# Mutating a nanobody against an exonuclease V subunit

The starting design was a 118-residue nanobody (VHH) modelled on a gammaproteobacterial exonuclease V subunit, or possibly one domain of it. Every structure and binding outcome here was predicted by computer, and none was measured.

Target sequence: MAQDLIPRLDIEAVGVGEAAEALTMTPHHFPRGASPGTFLHSLFEELDFTQPVNPQWVQEKLELSGFETRWEPMLTRWLDSVLHVALNETGVSLSMLTEREKQVEMEFYLPIVQPLTAGELDALIRRYDPLSAGCPALDFMQVRGMLKGFIDLVFRYEGRYYLLDYKSNWLGEDSAAYTQTAMAAAMQAHRYDLQYQLYTLALHRYLRHRMTNYDYERHFGGVIYLFLRGVDSERPQQGIFTTRPAAALINQLDDMFAGEMSEVAQ

Starting nanobody: QVQLVESGGGLVQAGGSLRLSCAASGSTSSILIMGWYRQAPGKQRDFLAVINIDRKTNYADSVKGRFTISRDNAKNTAYLQMNSLKVEDTAVYYCAALLSGSRNYSYWGQGTQVTVSS

Here is the predicted structure of the unmutated complex.
């Protein structure tokens, strides 16, 4: 099955034995690892973005997931801050998104009609995406079948659709560590470029099916990676990484997955 | 916004050298990644080299050892030193950049012609 092509989402190594500073309760010091990452994602899966964060609910989530309830005051304030940060130059924030305007955990399926090698895929994405050109090589042999997964959040704002992915990666002890350079390096090390490229293809196919006048340049707004621990409303470049794949790349990925990939350009 | 302008192209004999420059202008605070690509007539675009803001580099196998990418962060300029040029290096050379806070994941220049004669 082709499900393993998409890098695993948001799982950090377990931060066993890390000394939390008793005086510093921040998102950067919240436990690290697979379980804490899953926990942080679950909060955004369940929140009503348009309402104040309920401290009782945060406390219950901590208890059910096996975390100390002393984290609740920090998490409640931090969640509220993340919900209200401007995500990009349009000024959109999560708190502006009603149920009508979003899809949480959007499931997708991408058939891979003919066998696809890592070399073919990697060469294509490096050709169009400078972030990908600096990445370590993809290391799978060959895949065919059905690629499936979930996009953390898809939303519409002012006529354009956006992909958003929550990342719990720890890049440092405070939000100053969550620079564009540090986030780009994390994107490259984990091959999150492939993740957003495949998510974009999935959304591209979905919109093309649903809209008779669909146009990628008009209707796709881009990709937003939210490095949750580092989001800082006072520093809009910290913790938020945005990008937008070229239409030519998405069209060629579309052809490649449909089994029509050719050396001759269309 | 941001414009990328390539320069330094031209005609050179096989075995020779050229240095390309790509200057980025416009109101931006930083460029995370700069890169060079090329496209010969009737061919797909080829990746050549990229350089991150911290100067870490990556090269296509076809040009390793012959081409060197560098950048001047103060000037928002990337350079491609091309040595031991071959006829098959003849192409239009394009600069690309990934910008901090950009609406697009990359920006591309209009290209500069390099012609290698035998």

Residues are numbered sequentially along each chain, without an antibody scheme.

The nanobody's framework, CDR1 and CDR2 lay against the target's R126 to A133 stretch, with CDR1 and CDR2 also reaching target Q180 and T181. In CDR3, Y105 nestled between target Y128 to P130 and T243 to A246. Each mutant was compared with the template, the best design up to that point.

## 1. V to K at position 50

The nanobody's V50, in CDR2, rested against target A133. Predicted affinity decreased sharply with lysine, and the mutant could not be placed reliably on the target. A long, charged side chain probably fitted poorly against alanine's small nonpolar surface.

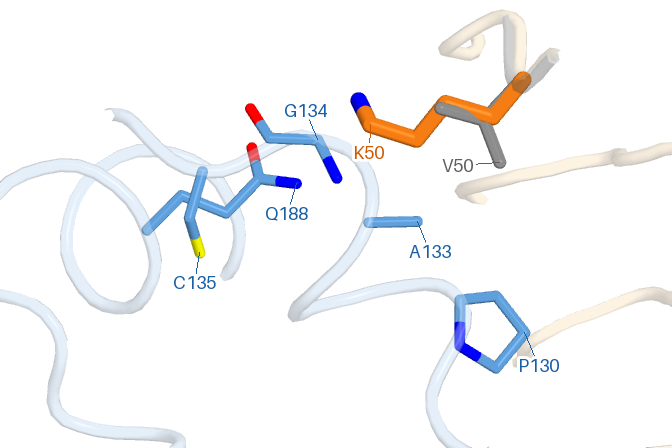
V to K at position 50, overlaid on the template's pose near target P130, A133 and Q188, with the old side chain gray, the new one orange and target residues blue. Each close-up shows one of several predicted models, with close polar atoms joined by dashes; the discussion ignores those that don't recur across predictions.

## 2. N to M at position 104

N104, in CDR3, only grazed target R244. Methionine brought a large decrease in predicted affinity and left the binding mode uncertain. So faint a contact did not explain the loss, though asparagine may have helped shape the loop.

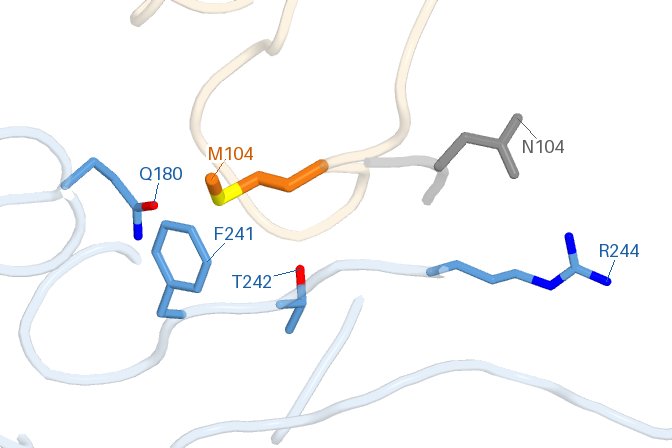
N to M at position 104, overlaid on the template's pose near target Q180, F241, T242 and R244.

## 3. I to N at position 33

In CDR1, I33 packed against target P130 and L131. Predicted affinity decreased greatly, and no dependable complex emerged. Those nonpolar side chains offer an amide no hydrogen-bonding partner and probably suited isoleucine's compact, greasy shape.

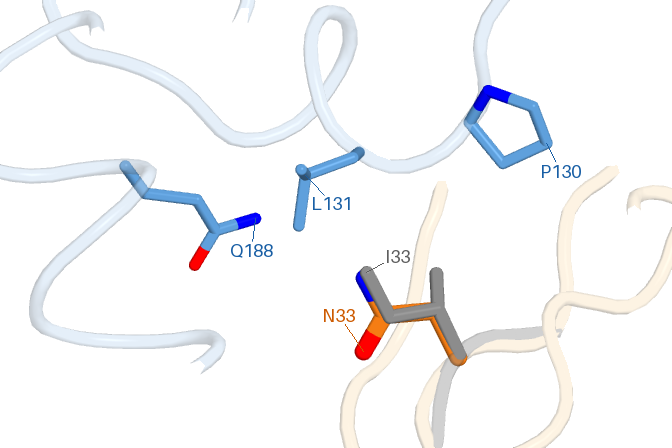
I to N at position 33, overlaid on the template's pose near target P130, L131 and Q188.

## 4. L to T at position 32

The neighbouring CDR1 residue, L32, leaned on target Q180. With threonine, predicted affinity decreased steeply and the nanobody's placement became doubtful. The shorter, more polar residue probably could not cover the glutamine as leucine had.

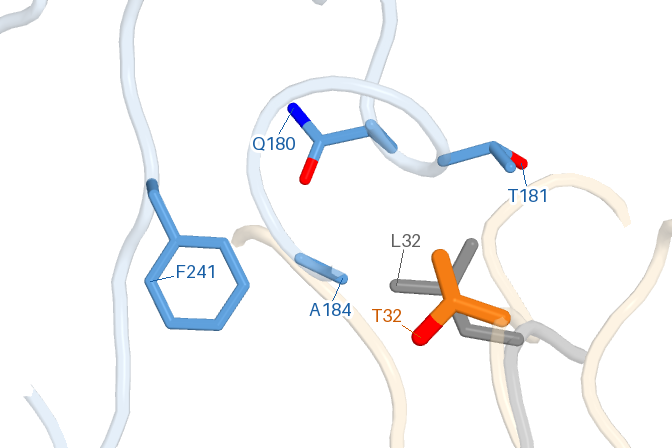
L to T at position 32, beside target Q180, T181, A184 and F241.

## 5. L to D at position 32

Aspartate was next substituted for the same leucine against target Q180. The decrease in predicted affinity was again large, with no trustworthy pose. Both results suggested that this spot needed nonpolar bulk, even though its target partner was polar.

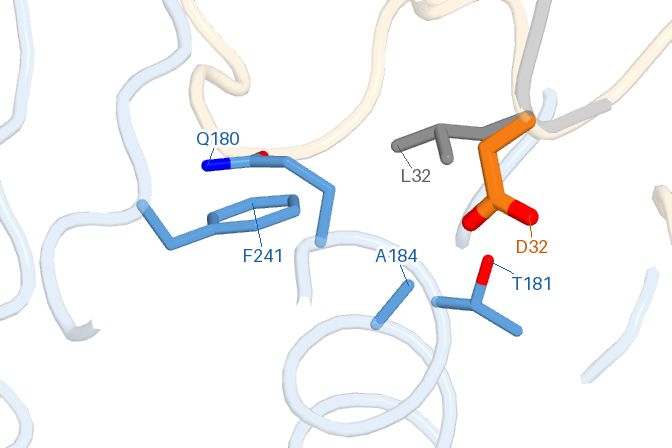
L to D at position 32, overlaid on the template's pose near target Q180, T181, A184 and F241.

## 6. S to R at position 106

S106, in CDR3, sat against target P130. Arginine decreased predicted affinity heavily, and the modelled complex was too uncertain to interpret. There may have been too little room beside the proline for a large, charged group.

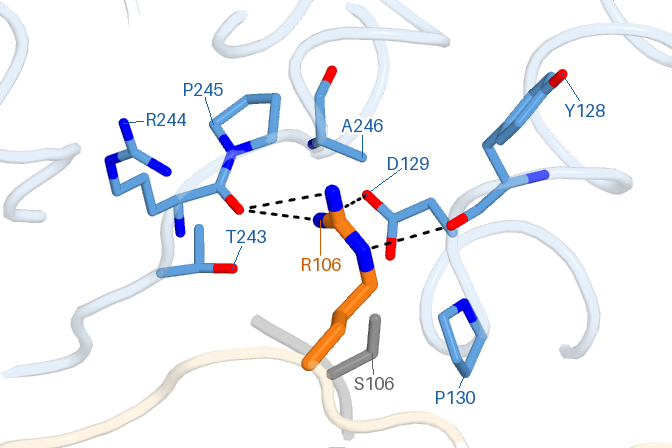
S to R at position 106, beside target Y128, D129, P130 and R244.

## 7. R to I at position 103

R103, in CDR3, packed against target E89 and formed a salt bridge with it. Predicted affinity increased greatly, and this mutant became the template.

I103 gave up the salt bridge and packed against target T242 and T243. Next door, the nanobody's N104 gained a hydrogen bond to target Q180, packing with F241 and a backbone-to-backbone hydrogen bond with T242. Isoleucine, which is β-branched and favors extended backbones, probably helped CDR3 lie along this target strand. That fit was apparently worth more than the charge pair.

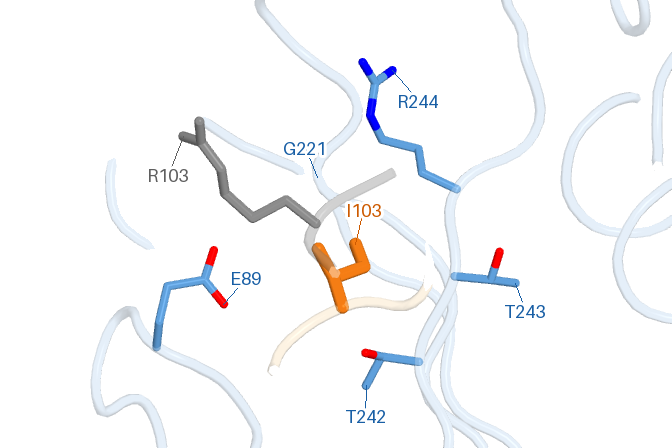
R to I at position 103, beside target E89, T242, T243 and R244.

## 8. N to Q at position 104

N104 now touched target F241 and hydrogen-bonded with Q180, T242 and T243, partly through its backbone. Lengthening it to glutamine caused a large decrease in predicted affinity. Q104 held no consistent contact, and the nanobody's I103 lost both target threonines. One extra methylene probably pushed the amide out of position and unseated the loop.

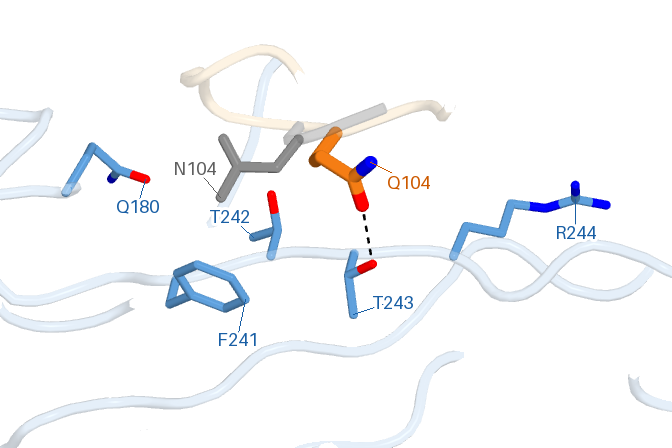
N to Q at position 104, beside target Q180 and F241 to R244.

## 9. I to Y at position 33

Tyrosine replaced the CDR1 isoleucine that lay on target P130 and L131. Predicted affinity decreased markedly, and no convincing arrangement was found. Taken with the asparagine mutant, this suggested a site sensitive to both size and polarity.

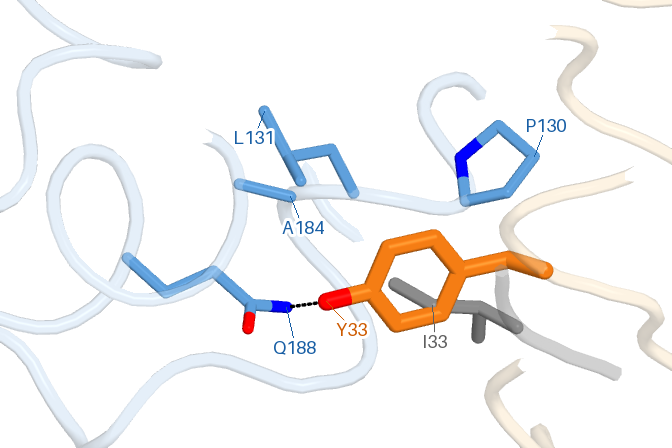
I to Y at position 33, beside target P130, L131, A184 and Q188.

## 10. S to D at position 100

The CDR3 residue S100 was in contact with target Q180. A large decrease in predicted affinity followed. D100 still touched Q180, but the nanobody's N104 lost its hydrogen bond to that residue, and I103 came away from target T242 and T243. The carboxylate may have disturbed Q180 or the loop's shape.

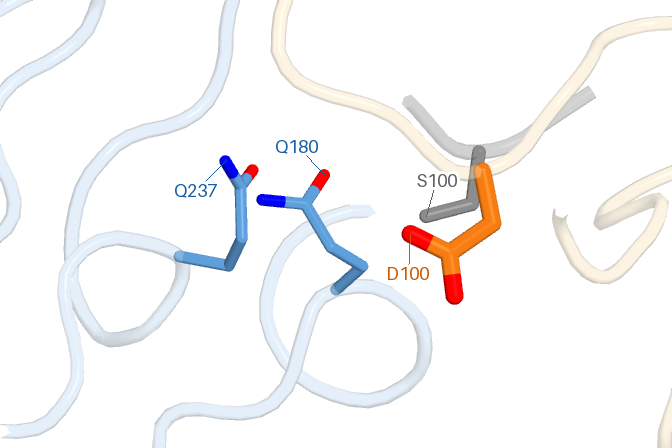
S to D at position 100, beside target Q180 and Q237.

## 11. I to L at position 103

I103, lying on target T242 and T243, was exchanged for its isomer. Predicted affinity decreased, though less severely than in the earlier losses. L103 kept both contacts and also touched target R244, so the contacts alone did not explain the result. Like arginine, leucine lacks the β-branch that may have steadied the backbone.

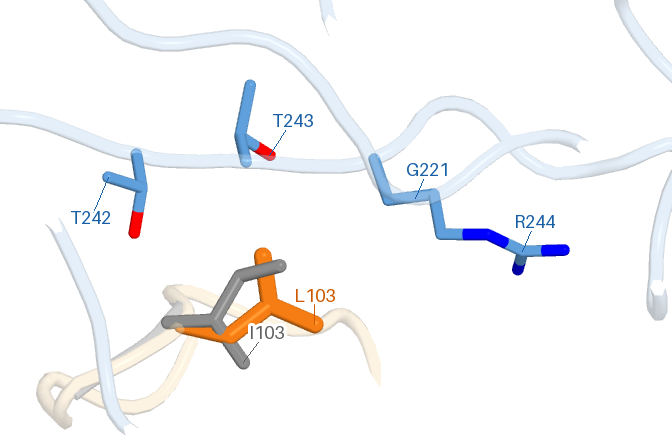
I to L at position 103, beside target G221, T242, T243 and R244.

## 12. N to S at position 104

Serine shortened the asparagine that linked CDR3 to target Q180 and F241 to T243. Predicted affinity decreased by a wide margin.

S104 hydrogen-bonded to the backbone of target T242 and R244, and the nanobody's G101 gained a backbone hydrogen bond to target Q237. However, position 104 no longer reached Q180 or F241, and I103 lost both threonines. Asparagine seemed to combine the reach and polarity that serine, glutamine and methionine could not match.

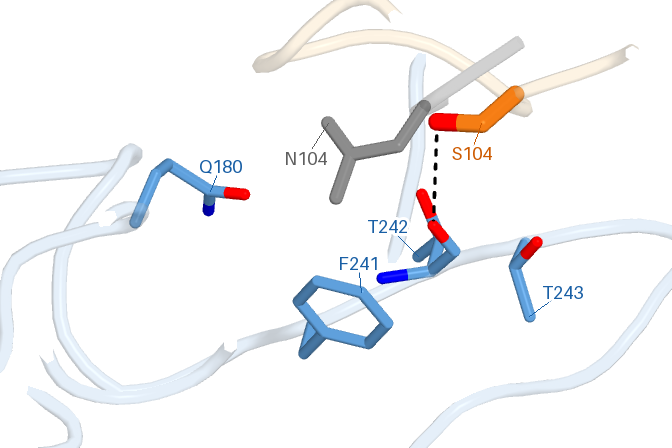
N to S at position 104, beside target Q180, F241, T242 and T243.

## 13. S to W at position 102

S102, in CDR3, touched and hydrogen-bonded to target E89, while its backbone bonded to T242. Tryptophan gave a clear increase in predicted affinity and was carried forward with I103 as the new template.

W102 kept the backbone bond and spread across target A86, N88, E89, P236 and Q237. Its broad ring spanned two target loops, which probably outweighed losing the serine's hydrogen bond and I103's packing on T242.

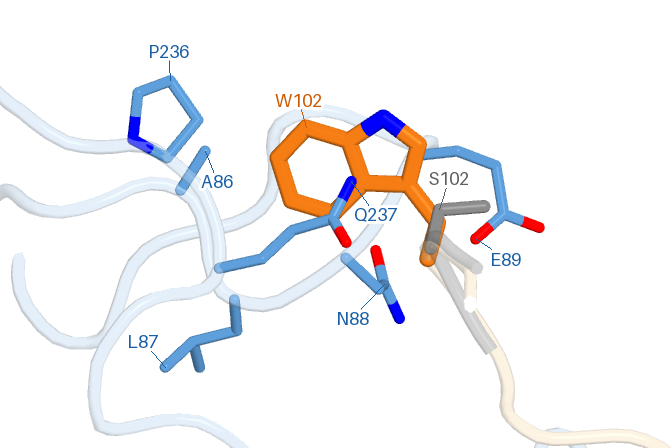
S to W at position 102, beside target A86 to E89, P236 and Q237.

## 14. G to A at position 101

G101, in CDR3, just brushed target Q237. Adding a methyl group decreased predicted affinity greatly. A101 made the same marginal contact, but the template's packing of I103 on target R244 and of framework W108 on target P130 disappeared. The loop may have needed a backbone bend that glycine adopts more easily.

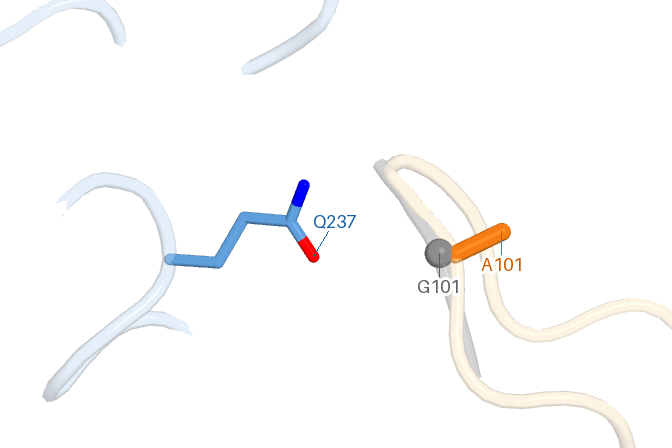
G to A at position 101, beside target Q237.

## 15. W to Q at position 102

Glutamine replaced the tryptophan covering target A86, N88, E89, P236 and Q237. Predicted affinity decreased sharply.

Q102 kept the backbone bond to target T242, but otherwise reached only E89, packing against it and bonding to its backbone. The nanobody's N104 traded packing on F241 for T242, while I103 lost R244 and W108 lost P130. As with serine, a polar contact seemed a poor substitute for broad coverage.

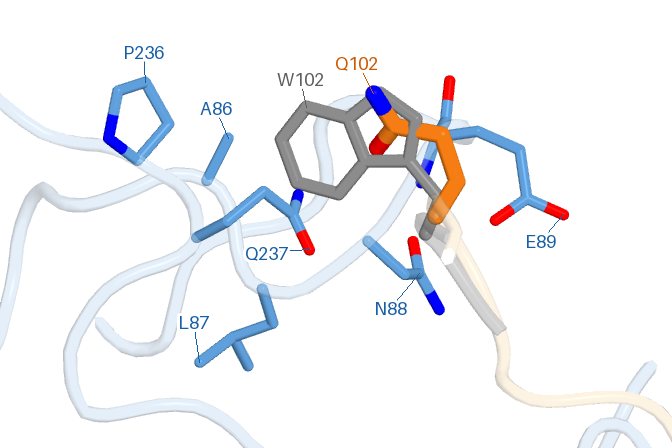
W to Q at position 102, beside target A86 to E89, P236 and Q237.

## What the predictions favor

The best design carried two mutations, R to I at position 103 and S to W at position 102. Its interface was modelled with confidence, and its predicted affinity was far above the starting design's.

Final nanobody: QVQLVESGGGLVQAGGSLRLSCAASGSTSSILIMGWYRQAPGKQRDFLAVINIDRKTNYADSVKGRFTISRDNAKNTAYLQMNSLKVEDTAVYYCAALLSGWINYSYWGQGTQVTVSS

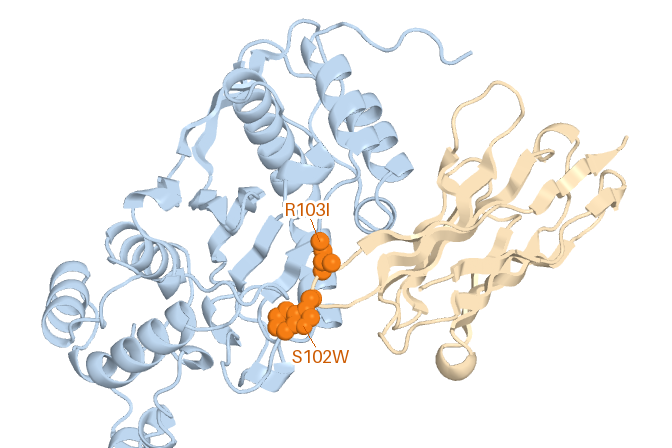
The final complex, with the target pale blue, the nanobody pale orange and the mutated side chains as orange spheres.

The predictions favor a CDR3 fitted closely to the target's F241 to T243 strand. That means a large aromatic at nanobody position 102 to span the adjacent loops, β-branched isoleucine at 103, and asparagine at 104 to reach target Q180. They also favor glycine at 101 and small, neutral serines at 100 and 106.

Elsewhere, they favor aliphatic side chains: L32 on target Q180, I33 on P130 and L131, and V50 on A133. The nanobody's Y37, Q44 and R45 hydrogen-bonded to target R126 and R127 in both the first and final designs, but were never varied.

The changes to avoid, on this computed evidence, are added charge at 32, 50, 100 or 106, polar or bulky replacements at 33, and even modest resizing at 101 or 104. A salt bridge or an extra contact did not by itself raise predicted affinity, and the seating of the whole loop appeared to matter more.